# Editing a minibinder against a HEPN domain

A tyrosine at the end of a helix marks one edge of this site on a HEPN domain-containing protein from Bacillota. Facing it is a three-helix minibinder of 73 residues.

Target: MYDTSANRSYYAIFHAARAVLALDGLDFKKHSGVISNFQMRYIKTGIFDKQLSNIIKSAFSLRTESDYEDFYVIAKADVETQVKEADIFYHAISEYIHEKNKKEIRTTTLGAYNS

Starting binder: QNDEEFEYLFEEFKELAKAGKELVKAGKTKEAGDIVSKLADIMSQVADTGDEKLVEKFNRPFDDFEDFIEENQ

Every structure and every change in binding described here is computed, not measured. Each round edits the parent sequence, meaning the best binder so far. Residues belong to the binder unless marked as the target's.

## Round 1: serine 44 to methionine

Problem: Keep or toss this edit, binding-wise?

Solution: Keep; predicted binding improves greatly, making this the parent sequence. Ser44, in helix 2, hydrogen-bonds to target Gln39 and Lys57. Methionine instead lies against both and reaches target Ser53 and Ile56. Its long, nonpolar side chain probably fills space that serine leaves empty. Asp41, Met43 and Ala47 also gain contacts, although Glu66 loses its hold on target His31 and Ser32.

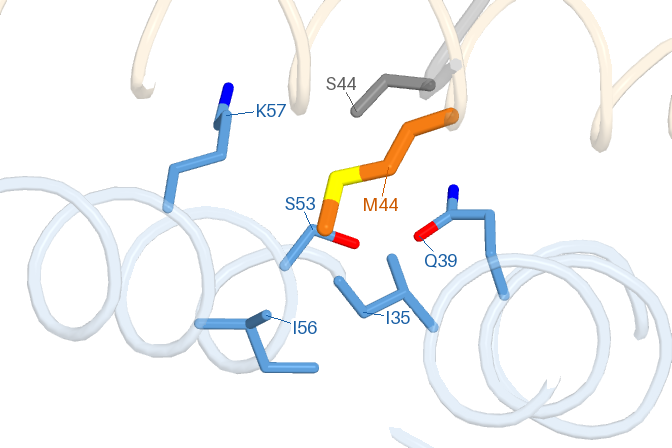
Serine 44 to methionine among target Ile35, Gln39, Ser53, Ile56 and Lys57, with the old side chain gray, the new one orange and target residues blue. These views use one predicted model apiece and draw its polar contacts as dashes; only those that persist from model to model count as bonds in the text.

## Round 2: valine 24 to alanine, glutamate 52 to alanine, asparagine 59 to histidine, aspartate 63 to asparagine

Problem: Would these edits be a step backward?

Solution: Yes, predicted binding worsens sharply, and no reliable complex emerges. In the parent sequence, Val24 touches target Tyr68, Glu52 pairs with target Arg41, and Asn59 and Asp63 hydrogen-bond to target Ser36 and Ser32, respectively. With all these disturbed together, blame cannot be assigned.

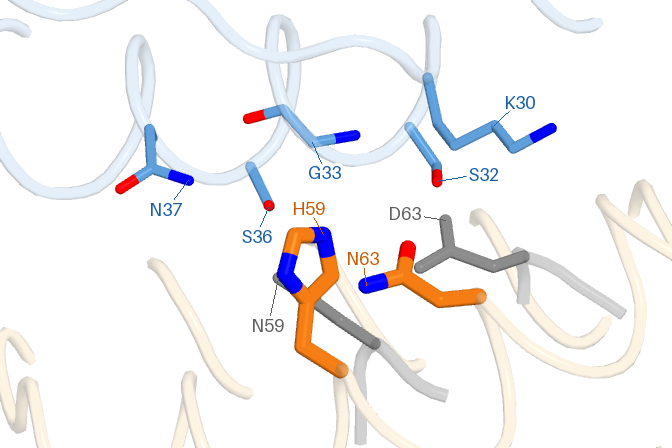
Asparagine 59 to histidine and aspartate 63 to asparagine near target Lys30, Ser32 and Ser36.

## Round 3: threonine 49 to serine, arginine 60 to aspartate, isoleucine 69 to methionine, glutamate 70 to isoleucine

Problem: Is this combination deleterious to binding?

Solution: Yes, it is predicted to be. Met69, late in helix 3, preserves isoleucine's contacts with target Tyr68 and adds target Thr64. The other edited positions have little contact to lose. Gln73, however, loses its hydrogen bond to target Asp67, which may contribute.

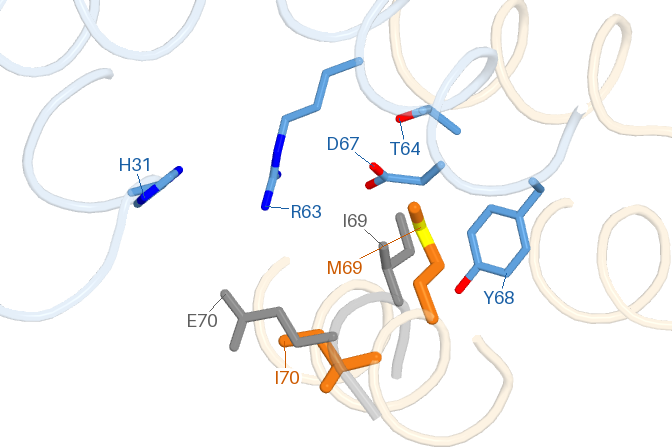
Isoleucine 69 to methionine and glutamate 70 to isoleucine near target Arg63, Thr64 and Tyr68.

## Round 4: lysine 14 to glutamine, alanine 32 to leucine, isoleucine 35 to valine, isoleucine 69 to methionine

Problem: How does binding shift, if at all, with this variant?

Solution: It shifts upward in the prediction, and all four edits enter the parent sequence. In helix 2, Leu32 rests against target Thr64, which alanine only grazes. That added nonpolar contact is a plausible cause, though not isolated. Positions 14 and 35 make no lasting target contact, and Met69 gives up isoleucine's grip on target Tyr68. Gln73's hydrogen bond disappears here too, so its loss alone is unlikely to explain round 3.

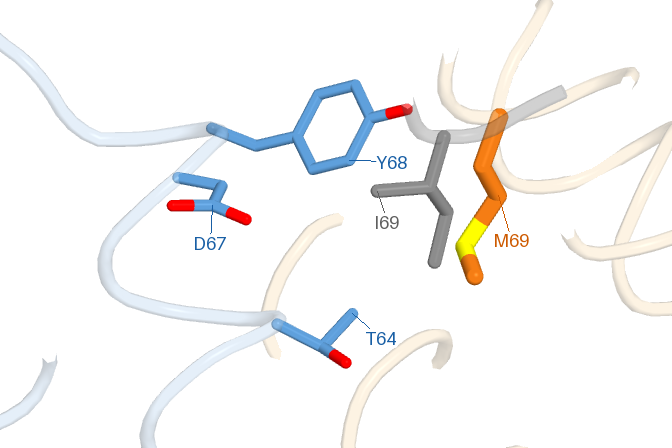
Isoleucine 69 to methionine near target Thr64, Asp67 and Tyr68.

## Round 5: lysine 30 to arginine, aspartate 34 to asparagine, alanine 47 to isoleucine, aspartate 63 to isoleucine

Problem: Should we worry that these edits might wreck binding?

Solution: Yes, binding is predicted to worsen greatly, with no dependable placement of the binder. Ala47 sits against target Ser36, Gln39 and Met40, where branched isoleucine may not fit. Ile63 also cannot reproduce aspartate's hydrogen bond to target Ser32. Either could matter.

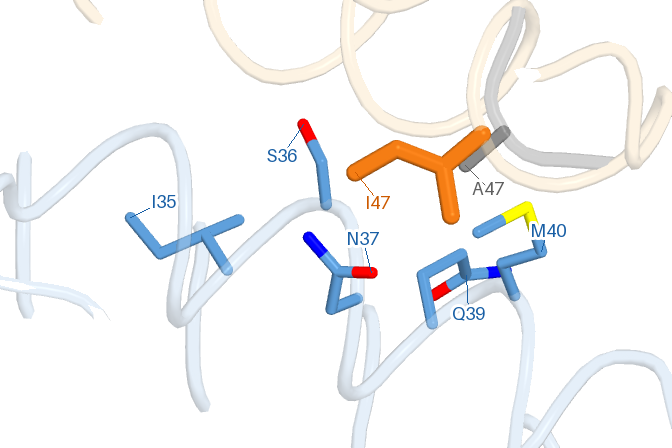
Alanine 47 to isoleucine, overlaid on the earlier pose, beside target Ser36, Gln39 and Met40.

## Round 6: alanine 47 to arginine, glutamate 52 to aspartate, aspartate 67 to methionine, asparagine 72 to aspartate

Problem: Keep or toss this set?

Solution: Toss; predicted binding falls steeply, and the binder's position becomes uncertain. Position 47 again receives a bulky side chain. Methionine cannot form Asp67's salt bridge to target Lys30, and shortening Glu52 may put target Arg41 out of reach.

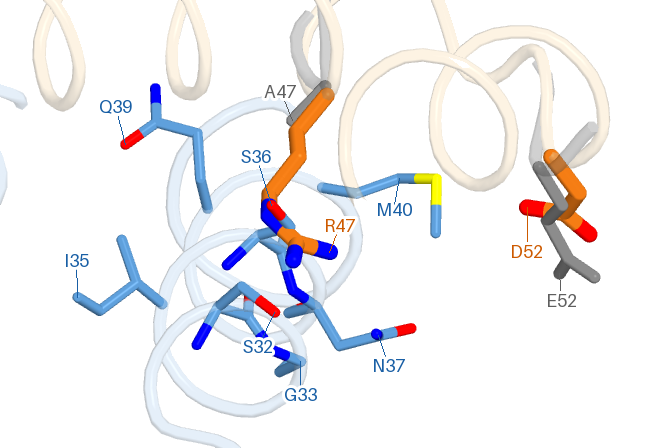
Alanine 47 to arginine and glutamate 52 to aspartate, overlaid on the earlier pose, near target Ser36, Gln39 and Met40.

## Round 7: lysine 18 to alanine

Problem: Would this edit set the binder back?

Solution: No, the prediction is more like standing still, and the parent sequence stays. Neither side chain at this helix 1 position engages the target.

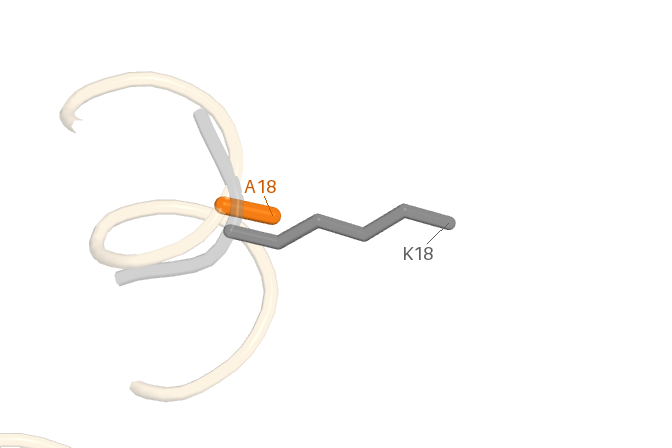
Lysine 18 to alanine, with no target residue near enough to draw.

## Round 8: glutamate 52 to arginine, phenylalanine 62 to isoleucine

Problem: Is this pair deleterious to binding?

Solution: No, it is predicted to be about neutral and is not carried forward. Arg52 still leans on target Met40 but replaces the salt bridge to target Arg41 with neighboring positive charges. Ile62 keeps contact with target Phe60 while losing target Ser32. Apparently neither the salt bridge nor the aromatic ring is essential.

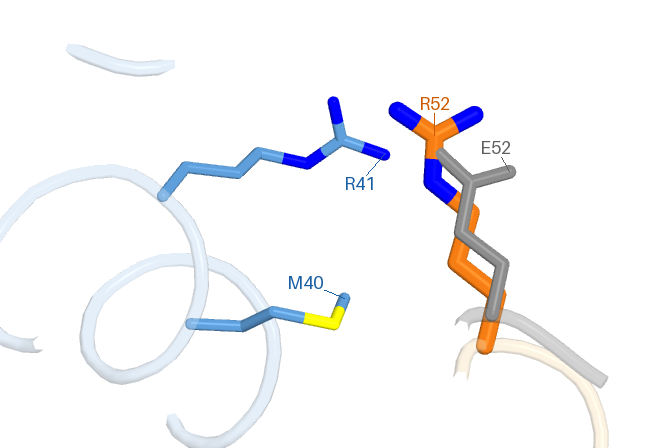
Glutamate 52 to arginine beside target Met40 and Arg41.

## Round 9: glycine 33 to alanine, aspartate 48 to asparagine

Problem: Which way, if any, does binding shift with this pair?

Solution: Predicted binding shifts far downward. The binder adopts a different pose, with Ala33 against target Ala19, Ala22 and Leu23, and Asn48 bonding to target Asp87 instead of Gln39. In the parent sequence, Gly33's backbone hydrogen-bonds to target Ser61. So close an approach may leave no room for a methyl group.

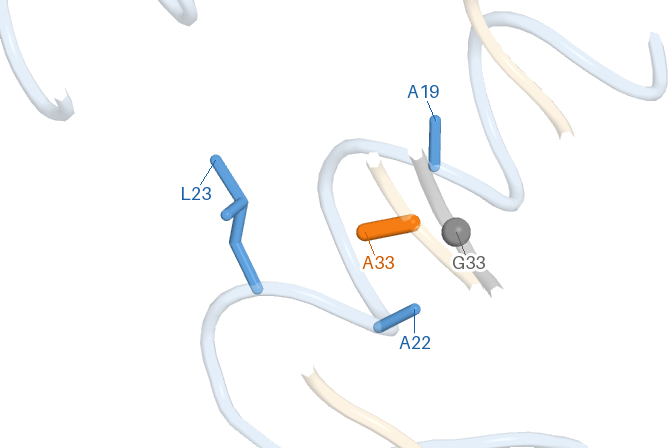
Glycine 33 to alanine near target Ala19, Ala22 and Leu23, with the old binder overlaid on the new pose.

## Round 10: leucine 32 to valine, alanine 40 to serine, alanine 47 to glutamine, threonine 49 to lysine

Problem: Is there reason to fear for binding here?

Solution: Yes, it is predicted to be much worse, and no convincing complex forms. Valine shortens the side chain touching target Thr64, and Lys49 may bring positive charge near target Lys44. Another larger residue at 47 suggests crowding, though always alongside other edits.

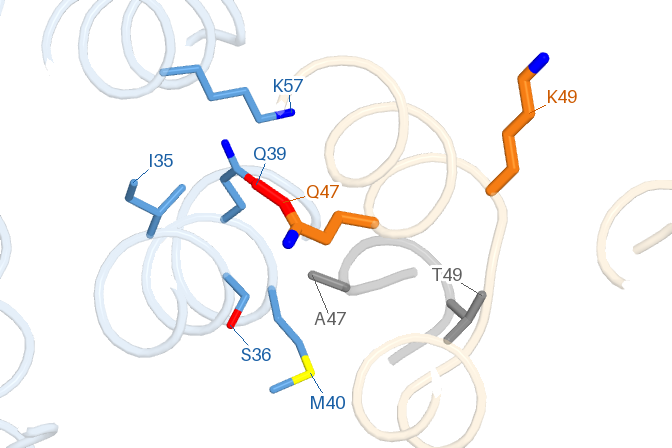
Alanine 47 to glutamine and threonine 49 to lysine, shown with target Ser36, Gln39 and Met40.

## Round 11: leucine 32 to tyrosine, aspartate 34 to asparagine, methionine 44 to leucine, asparagine 59 to histidine

Problem: Do we keep these edits or toss them?

Solution: Toss; predicted binding drops sharply, leaving no trustworthy pose. Branched leucine may not follow Met44's path between target Ile35, Ile56 and Lys57. The rings introduced at 32 and 59 could also crowd target Thr64 and Ser36.

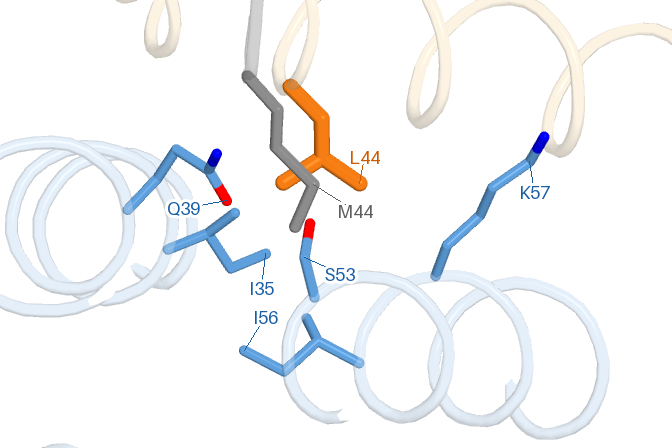
Methionine 44 to leucine among target Ile35, Gln39, Ser53, Ile56 and Lys57.

## Round 12: valine 24 to leucine, aspartate 34 to asparagine

Problem: Would this pair be a step backward?

Solution: No, predicted binding stands about still, so the parent sequence remains. Leucine meets target Tyr68 as valine does. Asn34 removes a negative charge near target Glu65 without evident benefit, which also makes it an unlikely sole cause in rounds 5 and 11.

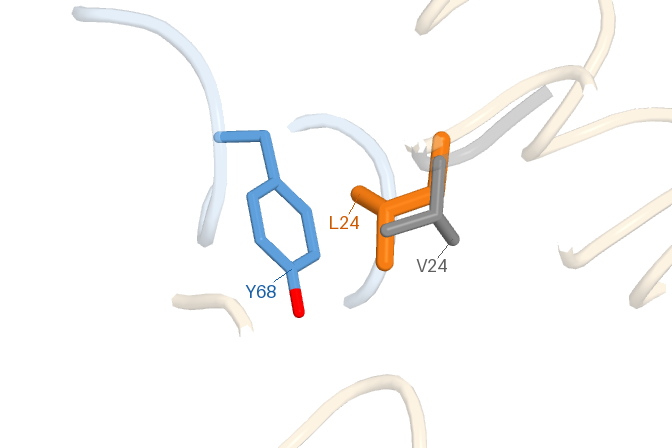
Valine 24 to leucine beside target Tyr68.

## Round 13: valine 36 to threonine, aspartate 48 to glutamine, phenylalanine 62 to leucine, methionine 69 to isoleucine

Problem: Are these edits deleterious to binding?

Solution: Yes, strongly so in the prediction. Val36 touches target Phe60 and Thr64, but threonine loses the phenylalanine, perhaps because a hydroxyl suits that nonpolar surface poorly. Gly33's bond to target Ser61 also disappears. The other edited positions retain their contacts, making Thr36 the leading suspect.

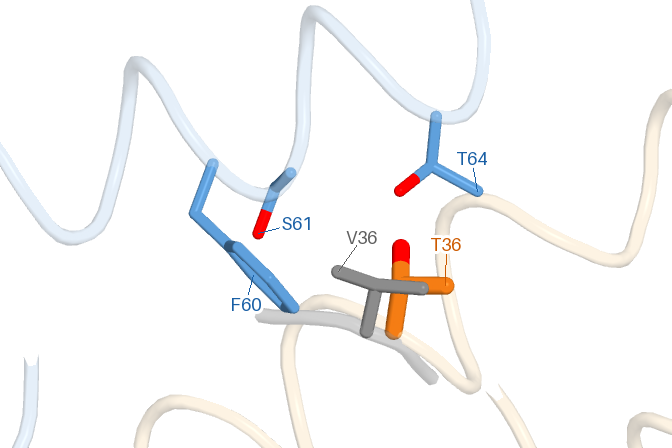
Valine 36 to threonine near target Phe60, Ser61 and Thr64.

## Round 14: leucine 32 to methionine, methionine 43 to aspartate, valine 55 to leucine, asparagine 59 to aspartate

Problem: How does binding respond to this variant?

Solution: It shifts steeply downward in the model. Asp43 loses methionine's packing against target Ser32 and Ile35, Asp59 loses the hydrogen bond to target Ser36, and Met44 slips off target Ser53 and Ile56. Placing two carboxylates against this uncharged patch is probably costly. New contacts from Met32, Leu55 and Glu66 do not compensate.

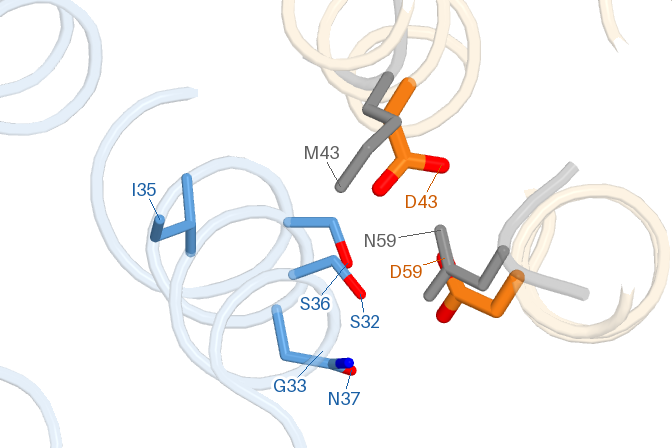
Asparagine 59 to aspartate and methionine 43 to aspartate near target Ser32, Ile35 and Ser36.

## Round 15: lysine 25 to leucine, threonine 29 to glycine

Problem: Should we worry about binding with this pair?

Solution: No, it is predicted to improve, and both edits join the parent sequence. Thr29, early in helix 2, rests on target Glu65 and Tyr68. Gly29 instead hydrogen-bonds through its backbone to target Glu69, as Lys30 now does too. Removing the side chain may allow a closer approach. Leu25 has no lasting target contact, though an indirect contribution is possible.

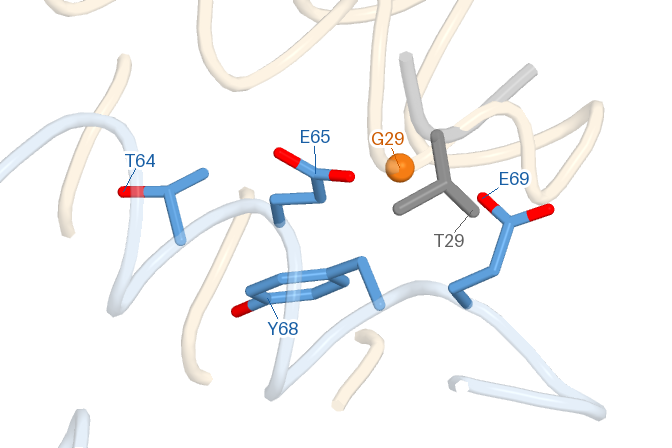
Threonine 29 to glycine near target Glu65, Tyr68 and Glu69.

## Round 16: glycine 33 to threonine, asparagine 59 to glutamine, glutamate 66 to serine, glutamine 73 to arginine

Problem: Keep or toss this combination?

Solution: Toss; predicted binding is much worse. Thr33 touches target Glu65 and loses the bond to target Ser61, while Gly29 loses target Glu69, as though the helix were pushed away. Gln59 bonds to target Ser32 rather than Ser36, and Ser66 no longer reaches target His31. Arg73 gains a salt bridge to target Asp67 but sits near the like-charged target Arg63.

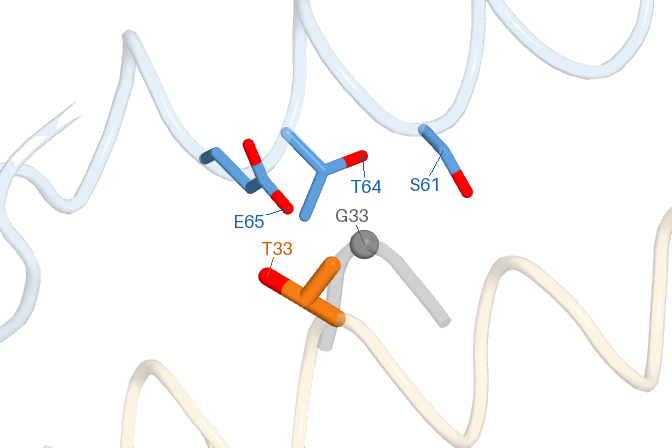
Glycine 33 to threonine near target Ser61, Thr64 and Glu65.

## Round 17: asparagine 2 to threonine, aspartate 48 to asparagine

Problem: Would these edits be a step backward?

Solution: No, predicted binding barely moves, and neither is retained. Position 2 makes no lasting target contact, and Asn48 preserves the hydrogen bond to target Gln39. This tolerance points to Ala33 as the likelier cause in round 9.

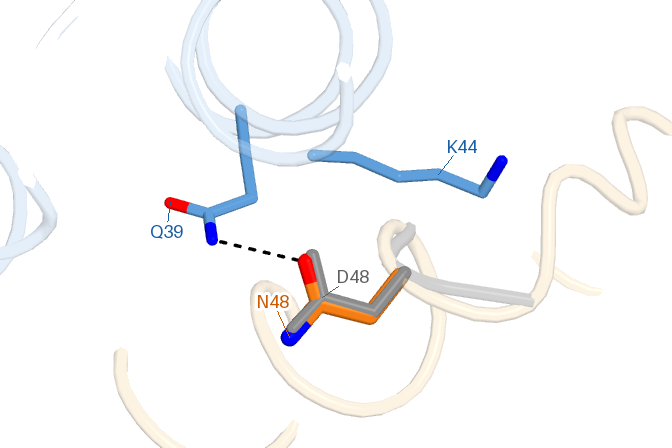
Aspartate 48 to asparagine near target Gln39 and Lys44.

## The final design

The best design comes from round 15 and includes the edits of rounds 1 and 4. Its modelled interface is confident, and its predicted binding is far better than the starting binder's.

Final binder: QNDEEFEYLFEEFQELAKAGKELVLAGKGKELGDVVSKLADIMMQVADTGDEKLVEKFNRPFDDFEDFMEENQ

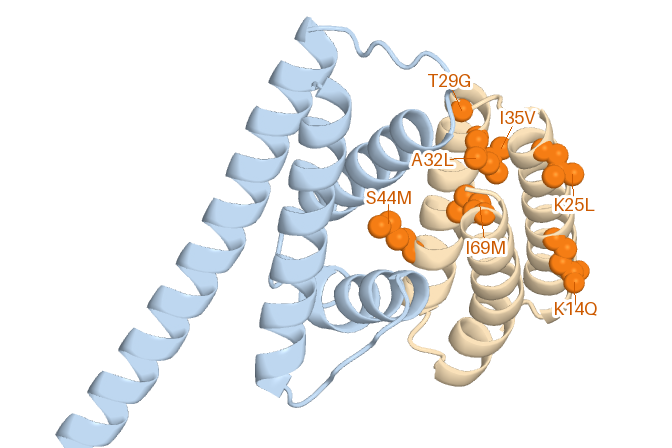
The final complex, with the target pale blue, the binder pale orange and side chains that differ from the start as orange spheres.

## What this target wants

The predictions most clearly favor long, flexible methionine at 44, against target Ile35, Gln39, Ser53, Ile56 and Lys57. Other preferences are inferred from combined edits. Nonpolar Leu32, Val36 and Met43 cover target Thr64, Phe60 and Ile35, respectively, while valine or leucine at 24 meets target Tyr68.

Small residues appear to suit the close approaches: Gly29 by target Glu69, Gly33 by target Ser61, and Ala47 by target Met40. On helix 3, the predictions favor retaining polar Asn59 and Asp63 for target Ser36 and Ser32, and Asp67 for target Lys30.

Positions 18, 34, 48, 52 and 62 tolerate some change. The predictions argue against added bulk at 33 or 47, polar replacements at 36 or 43, and replacing Asn59.